Mutating a minibinder against a Flavobacterium glycoside hydrolase

The target was a glycoside hydrolase from Flavobacterium: MNHIAEFQKKNGLKDDGIVGKDTIKKMRYVFDIPDDAQMAHFLANIHHETGGFKVDTEKLNYSAAGLVATWPGRYKDKRSGKPNALAVTLASRPEKIANNVYADRMGNGNEASGDGWKYRGRGSLQLTGKNNYKLFSDFMNDPEIVTNPDRVATRYFWESALFYFTRNKLWSKMKGATPADVKVIRKAVNGGYIGLKDVQEKFTYYYNIII

The starting minibinder was: MEVTLEELYRRPVRPDVDDDEDARYRLVDASGGRLYFARVYDDGSEDPEPSFYARDLEELRAVLR

Predicted complex (target, then binder):
């Protein structure tokens, strides 16, 4: 889904998928982001994390080799270096993979609960796990986030980023518009500087549209 | 560069993502479609929390080049 075009359509704008002045002005109003730098930080980091506002849901469709590559401690046969029996059984079954790999984590129940698939990564910053879905449900005052979690990837794609930035106290760290200011936010989101160059390029692009 | 996830999981690497030039990191988890790395120390111990993530393997390969 192109979440820019979806936002534009929902808000009575031309749904061309292009982030221009009118789209950003509407976003600032709807999301209550009055600060120029904050709006640019918001867009730049989400752009990077979602591959241009498109990726909204974790896929989990791994081959047996992909499972070994991603979780070798769980799926690699230590003797052969090849996929173990579990990996072969789960290969290309994303729901089964999710329920196995995310069982008993992040507030999820066991593998049989189905919680791993139900509460898989969704939204602009990949909200994952039952406990985090509950917290987002409280933030939005919408209990259907827990019972119908696809809302995070659809209706609340943008609000999941608002939740992330608010919960992690990132708004107050968005002090300005310099490359050093972008670096501070990238560290807070990523923990390091993976993707920093791309985020700096996106920040400059959006900030120049805004000012 | 052709770094496999198996290499990252078994032994530390040094992506250029920290102020400490000698810091090394190991892949310790993958969730929400992201690859999480924790700092490792000379005695083989790991930080209890990840230090950073790569969005996917392709992003990580680009950084390690």
């Amino acid at each position: 889904m192109n979440h820019i075009a979806e936002f534009q359509k929902k808000n009575g704008l031309k749904d061309d998928g292009i982030v221009g002045k009118d789209t950003i002005k509407k976003m600032r109003y709807v999301f209550d982001i009055p600060d120029d730098a904050q709006m640019a930080h918001f867009l730049a980091n989400i752009h990077h994390e979602t591959g241009g506002f498109k990726v909204d849901t974790e896929k989990l469709n791994y081959s047996a080799a992909g499972l070994v590559a991603t979780w070798p401690g769980r799926y690699k046969d230590k003797r052969s270096g090849k996929p173990n029996a579990l990996a072969v059984t789960l290969a290309s079954r994303p729901e089964k993979i999710a329920n196995n790999v995310y069982a008993d984590r992040m507030g999820n129940g066991n593998e049989a609960s189905g919680d791993g698939w139900k509460y898989r990564g969704r939204g602009s910053l990949q909200l994952t796990g039952k406990n985090n879905y509950k917290l987002f449900s409280d933030f939005m005052n919408d209990p259907e986030i827990v019972t119908n979690p696809d809302r995070v990837a659809t209706r609340y794609f943008w609000e999941s980023a608002l939740f992330y930035f608010t919960r992690n106290k990132l708004w107050s760290k968005m002090k300005g518009a310099t490359p050093a200011d972008v670096k501070v936010i990238r560290k807070a989101v990523n923990g390091g500087y993976i993707g920093l160059k791309d985020v700096q390029e996106k920040f400059t692009y959006y900030y120049n549209i805004i000012i | 560069m052709e770094v496999t996830l198996e290499e990252l999981y078994r032994r530390p690497v040094r992506p250029d993502v920290d102020d400490d030039e000698d810091a090394r990191y190991r892949l310790v988890d993958a969730s929400g479609g992201r690859l999480y790395f924790a700092r490792v120390y000379d005695d083989g111990s790991e930080d209890p929390e990840p230090s950073f993530y790569a969005r996917d393997l392709e992003e990580l390969r680009a950084v390690l080049r």

Every structure and binding outcome here came from computation, and none was measured.

The first variant put glutamine in place of the binder's Ser31, valine in place of Leu35, and tyrosine in place of both Phe52 and Glu59. It showed a large predicted loss in affinity relative to the parent sequence, meaning the best design so far. Ser31 had rested against target Tyr102, Phe52 against target Asn190 and Ile194, and Glu59 had hydrogen-bonded to target His48; Leu35 had no steady partner. The variant could not be placed reliably, so no single mutation could be blamed.

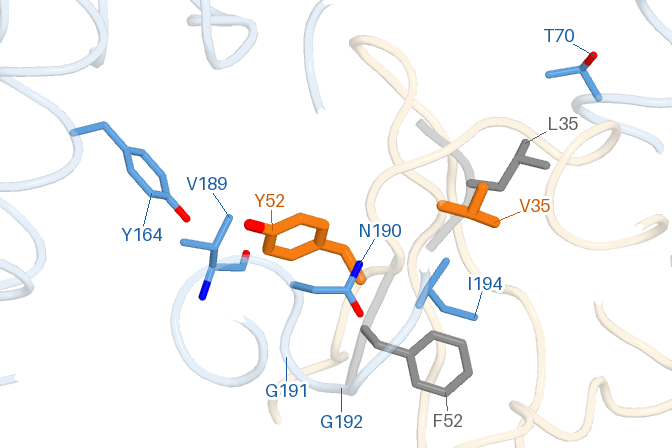
Tyrosine in place of Phe52 and valine in place of Leu35, laid onto the parent's pose, with old side chains gray, new ones orange, and target residues including Asn190 and Ile194 blue. Each close-up shows one of several predicted models, with close polar atoms joined by dashes; the description keeps to bonds found in a majority of the models.

With serine in place of Val17, glutamate in place of Asp29, isoleucine in place of Glu59 and threonine in place of Val63, predicted binding strength shrank sharply. Val17, Glu59 and Val63 had all leaned on target Ile194, while Asp29 had formed a salt bridge with target Arg105. No dependable pose emerged, but both nonpolar packing and charge pairing may have suffered.

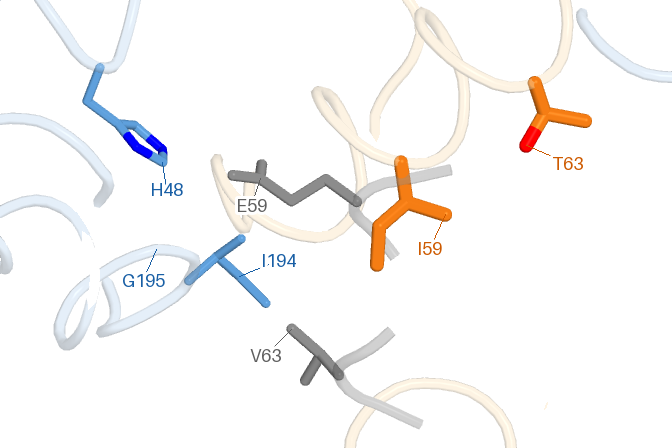
Isoleucine in place of Glu59 and threonine in place of Val63, overlaid on the parent's pose near target His48 and Ile194.

Glutamate in place of Asp29 with lysine in place of Glu59 was a major predicted regression. Glutamate kept the charge facing target Arg105 but added length, and lysine could not accept a hydrogen bond from target His48 as a carboxylate could. Either might have mattered; the modelled complex was too uncertain to say.

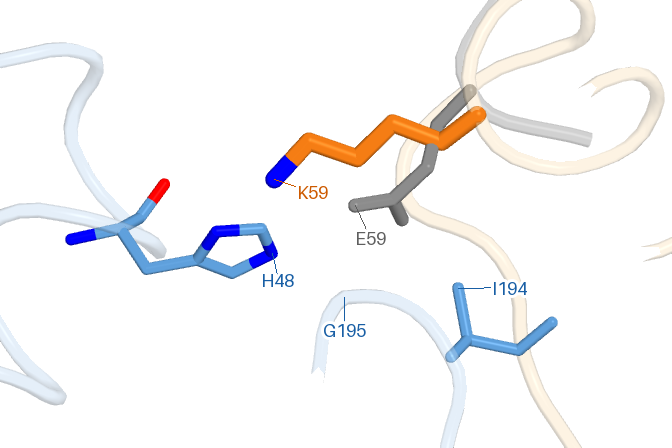
Lysine in place of Glu59, overlaid on the parent's pose near target His48 and Ile194.

The variant with valine in place of Glu6 and tyrosine in place of Arg10 was predicted to associate far less readily, and had no convincing pose. Neither original residue, both in the binder's first helix, had held a steady target contact, so the contacts offered no explanation. Valine's low helix propensity was one possibility.

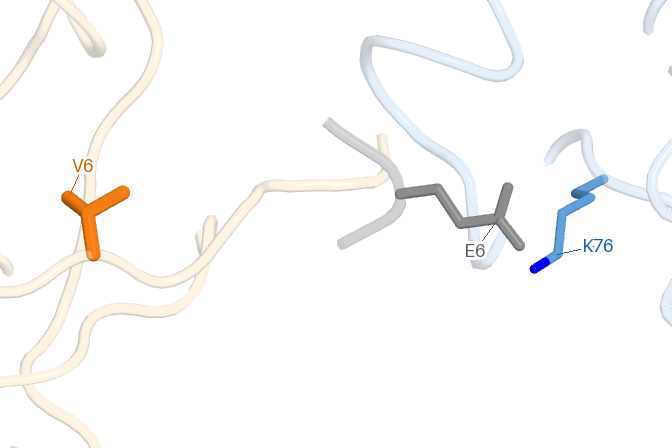
Valine in place of Glu6, overlaid on the parent's pose near target Lys76.

The outcome of alanine in place of both Glu6 and Val17 was a predicted gain in binding, and this became the parent sequence. Neither alanine steadily touched the target. Target Ile194 lost its packing with binder residue 17 and most of that with Val63, and binder Ser31 eased away from target Tyr102. However, binder Tyr9 now lay against target Tyr193 and Ile194 and hydrogen-bonded to the Tyr193 backbone, suggesting an indirect benefit.

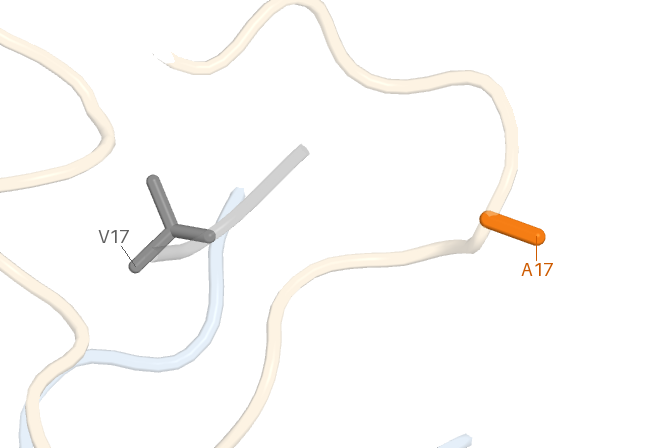
Alanine in place of Val17, with the old binder laid onto the new pose and no target residue close enough to draw.

Tyrosine in place of Gly32 and histidine in place of Arg34 made the binder stick far less tightly in the prediction, with no settled pose. The loop backbone at Gly32 had hydrogen-bonded to target Glu58 and Tyr102, and Arg34 had paired with target Glu49. A ring probably crowded that loop, and the shorter, mostly neutral histidine was unlikely to sustain the salt bridge.

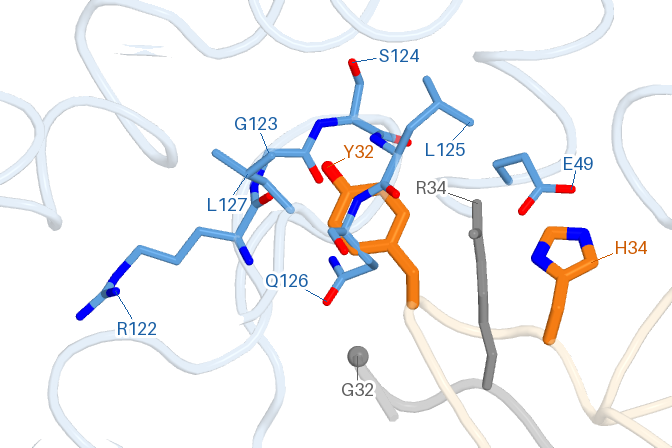
Tyrosine in place of Gly32 and histidine in place of Arg34, overlaid on the parent's pose near target Glu49, Leu125 and Gln126.

After glycine went in place of Asp29, glutamate in place of Phe52, phenylalanine in place of Tyr53 and serine in place of Val63, computed affinity fell steeply. In the binder's third strand, Phe52 had covered target Asn190, Gly191 and Ile194, and Tyr53 had hydrogen-bonded to target Glu49; Val63 had only grazed the target. The pose was uncertain, but losing a ring, a hydroxyl and the Asp29 salt bridge together was plausibly costly.

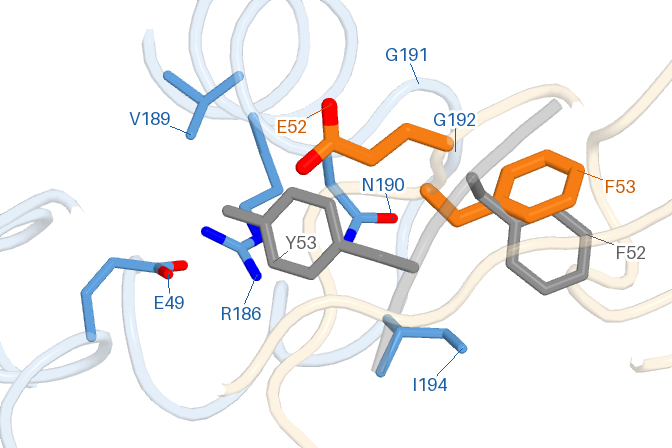
Phenylalanine in place of Tyr53 and glutamate in place of Phe52, overlaid on the parent's pose near target Glu49, Asn190 and Ile194.

With glycine in place of Leu8, phenylalanine in place of Tyr9, alanine in place of Leu27 and valine in place of Ala30, predicted binding weakened. Val30 reached target Thr70 as well as Trp71, but Phe9 lost the tyrosine's hold on target Tyr193 and Ile194, and both leucines' faint contacts vanished. Hydrogen bonds from binder Asp29 to target Trp71 and binder Gly32 to target Glu58 also went. These losses apparently outweighed the added packing.

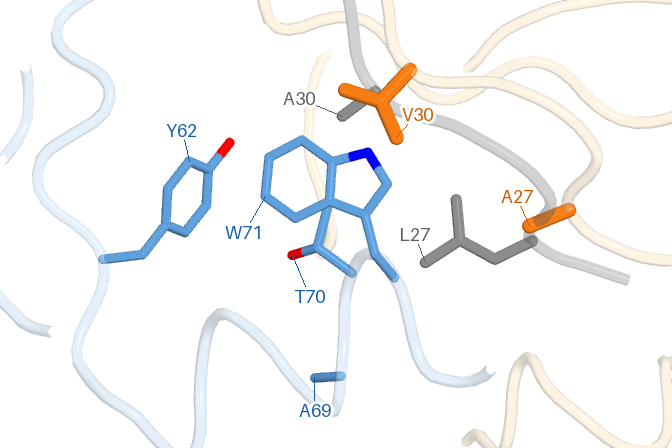
Valine in place of Ala30 and alanine in place of Leu27, near target Ala69, Thr70 and Trp71.

Methionine in place of Leu8 with aspartate in place of Arg14 was a predicted step back from the parent sequence. Met8 gave up a glancing contact with target Ile194, whereas Asp14, at a previously unengaged loop position, formed a salt bridge with target Lys183 and lay against target Tyr193. Binder Ser31 also regained its packing with target Tyr102, so the contacts did not readily explain the decline.

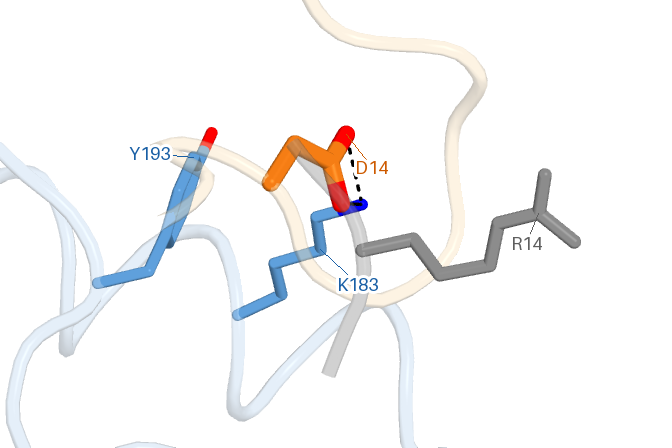
Aspartate in place of Arg14, near target Lys183 and Tyr193.

The variant with tyrosine in place of Asp29, glutamine in place of Phe52, phenylalanine in place of Tyr53 and methionine in place of Arg55 was expected to associate much less readily. It could not be positioned with confidence. The mutations removed the groups that had bonded to target Arg105, Glu49 and, in Arg55's case, the His48 backbone, while making a packing position polar. Several mismatches probably added up.

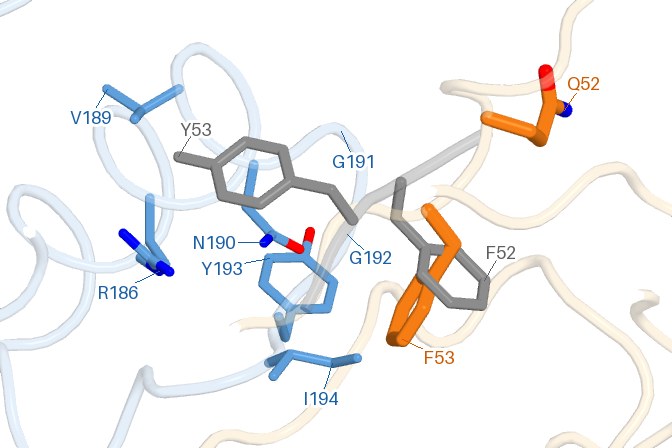
Phenylalanine in place of Tyr53 and glutamine in place of Phe52, overlaid on the parent's pose near target Asn190 and Ile194.

Phenylalanine in place of Ala30 and alanine in place of Ser31 brought a large loss of modelled binding and no trustworthy pose. In the binder's first strand, Ala30 had sat against target Trp71, and Ser31 had brushed target Glu58, Tyr102, Met106 and Thr128. The phenyl ring may have been too large for the space, though it was not tested alone.

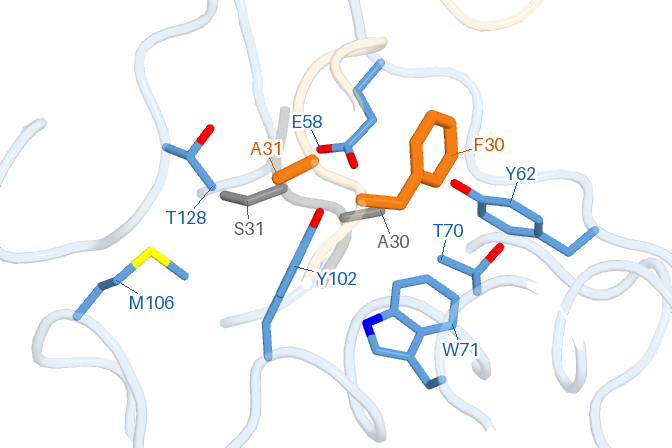
Phenylalanine in place of Ala30 and alanine in place of Ser31, overlaid on the parent's pose near target Trp71 and Tyr102.

Tyrosine in place of Asp29 and threonine in place of Ser31 were predicted to loosen the binder's grip greatly. Thr31 settled against target Tyr102, but Tyr29 kept neither the salt bridge to target Arg105 nor the hydrogen bond to target Trp71. The binder shifted, parting its Tyr9 from target Ile194 and its Asp16 from target Lys183. Asp29 seemed to help anchor the pose.

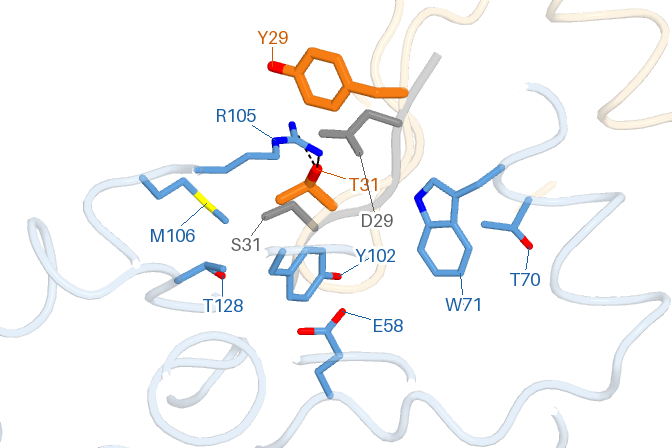
Threonine in place of Ser31 and tyrosine in place of Asp29, near target Trp71, Tyr102 and Arg105.

With alanine in place of Gly32 and leucine in place of Arg55, the binder showed a severe drop in predicted affinity and no well-defined placement. Even a methyl group might have disturbed the loop's backbone bonds to target Glu58 and Tyr102. Leucine's side chain, meanwhile, could not reproduce arginine's hydrogen bond to the target's His48 backbone.

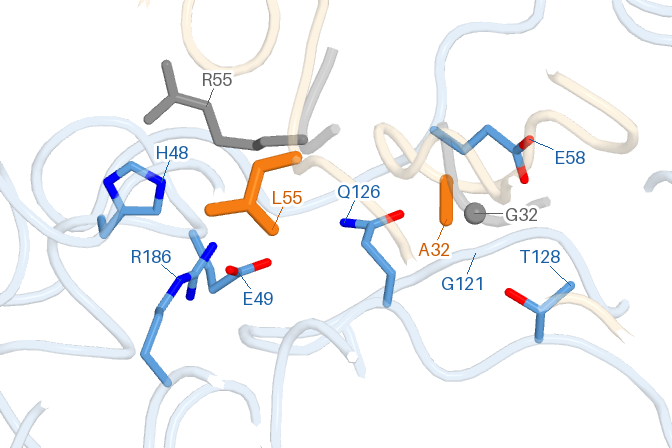
Leucine in place of Arg55 and alanine in place of Gly32, overlaid on the parent's pose near target His48, Glu49 and Glu58.

For glutamate in place of Pro12 and isoleucine in place of Arg34, computed binding strength dropped heavily, leaving the pose unresolved. Pro12 had made no steady target contact, so losing Arg34's salt bridge to target Glu49 was the likelier cause, although the proline may have shaped its loop.

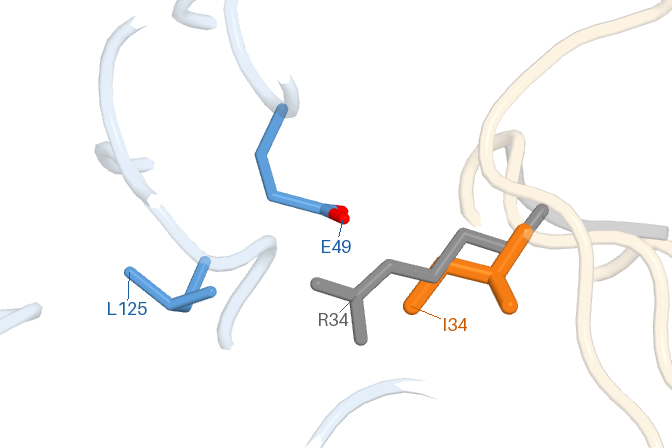
Isoleucine in place of Arg34, overlaid on the parent's pose near target Glu49 and Leu125.

Isoleucine in place of Leu5, tryptophan in place of Tyr9, valine in place of Ala30 and isoleucine in place of Ser31 gave a predicted improvement, and all four entered the parent sequence. Ile5 picked up target Ala69. Trp9 left the target's Tyr193 and Ile194 to lie against its Thr70 and Pro72, hydrogen-bonding to its backbone at Ala69 and Thr70. Val30 added target Thr70 to the Trp71 contact, and Ile31 turned light touches on target Met106 and Thr128 into packing. This fuller nonpolar fit seemingly outweighed losses that included the binder's Asp16 salt bridge. No mutation could take sole credit, and Val30 had already appeared in a variant that fared worse.

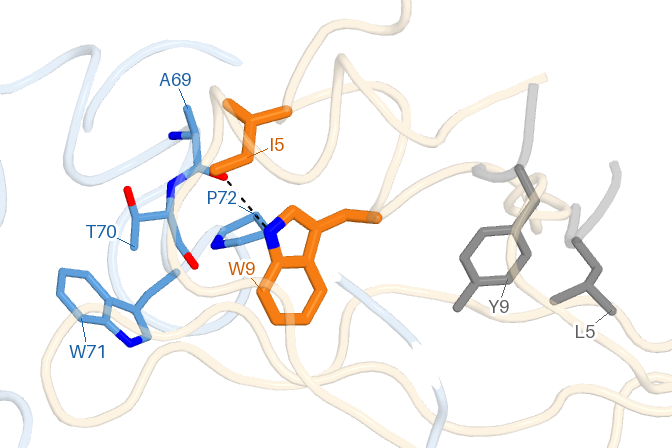
Tryptophan in place of Tyr9 and isoleucine in place of Leu5, with the old binder laid onto the new pose near target Ala69, Thr70 and Pro72.

The variant with methionine in place of Arg34 and glycine in place of Tyr53 was modelled as associating far less readily, without a reliable pose. Both original side chains had bonded to target Glu49, and neither replacement could. Tyr53 had also paired backbone to backbone with target Asn190, an arrangement that flexible glycine may have destabilized.

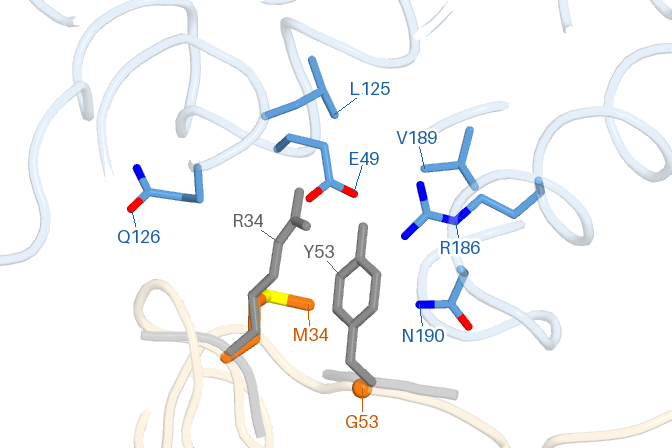
Glycine in place of Tyr53 and methionine in place of Arg34, overlaid on the parent's pose near target Glu49, Leu125 and Asn190.

The outcome of leucine in place of both Val30 and Ser51 was a large predicted loss of binding. Val30 had fitted against target Thr70 and Trp71, while Ser51 had skimmed target Asn190, Gly191 and Gly192. Leucine could have overfilled either site, but there was no credible pose to check.

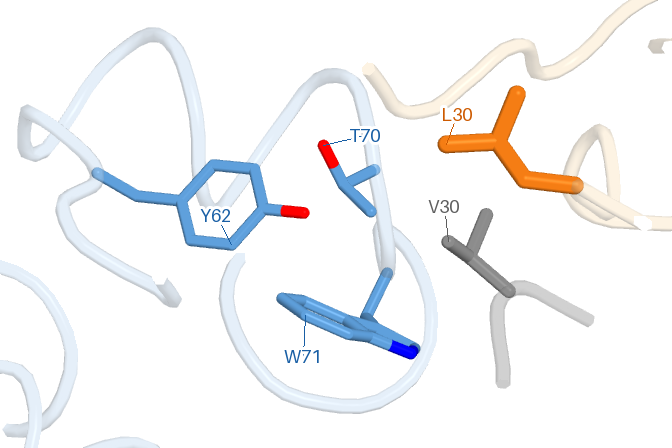
Leucine in place of Val30, overlaid on the parent's pose near target Tyr62, Thr70 and Trp71.

Threonine in place of both Asp18 and Arg24 made the binder stick more tightly in the prediction, and both were kept. Neither position had steadily engaged the target, and afterwards Thr18 only brushed target Tyr193. Its neighbour Ala17, however, gained a backbone-to-backbone hydrogen bond with that tyrosine and nestled against target Ile194. Binder Ile5 also reached target Thr70, while binder Arg55 lost a hydrogen bond to target His48. The gain may have come from the loop around Ala17 settling closer.

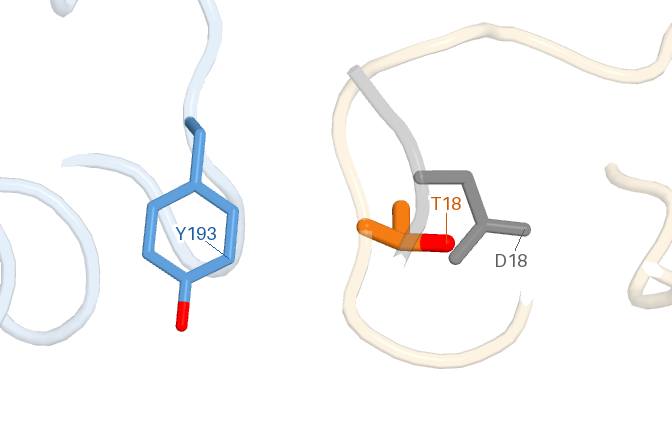
Threonine in place of Asp18, with the old binder laid onto the new pose near target Tyr193.

That variant was the best overall, with predicted binding far better than at the start. It carried Ile5, Ala6, Trp9, Ala17, Thr18, Thr24, Val30 and Ile31, and its sequence was: MEVTIAELWRRPVRPDATDDEDATYRLVDVIGGRLYFARVYDDGSEDPEPSFYARDLEELRAVLR

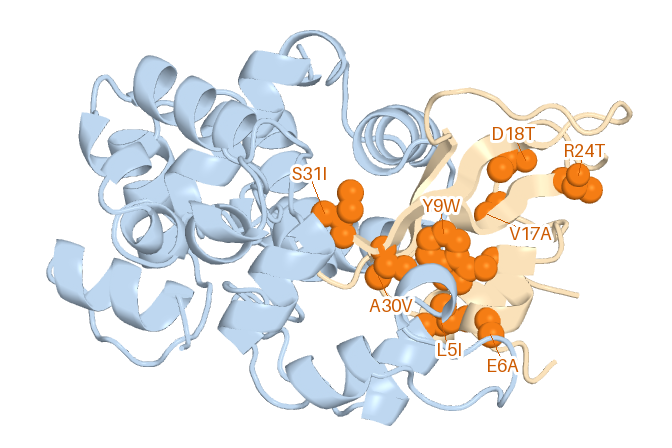
The whole final complex, with the target pale blue, the binder pale orange, and side chains that differ from the start as orange spheres.

The predictions favored keeping the binder's polar anchors: aspartate at 29 for target Arg105, glycine at 32 for backbone bonds to target Glu58 and Tyr102, arginine at 34 and tyrosine at 53 for target Glu49, and arginine at 55 and glutamate at 59 for target His48. They also favored Phe52 over target Asn190 and Ile194, beside the backbone pairing of binder Tyr53. In the best model, the binder's small Ala17 approached target Tyr193, and its Asp19 paired with target Lys187.

Around these anchors, the predictions favored closely fitted nonpolar side chains: isoleucine at 5, tryptophan at 9 and valine at 30 along the target's Ala69 to Pro72, and isoleucine at 31 against target Met106 and Thr128. They disfavored variants that replaced the anchors, enlarged Gly32 or put something bulkier than valine at 30. Because mutations always came in groups, each positional preference remained an inference.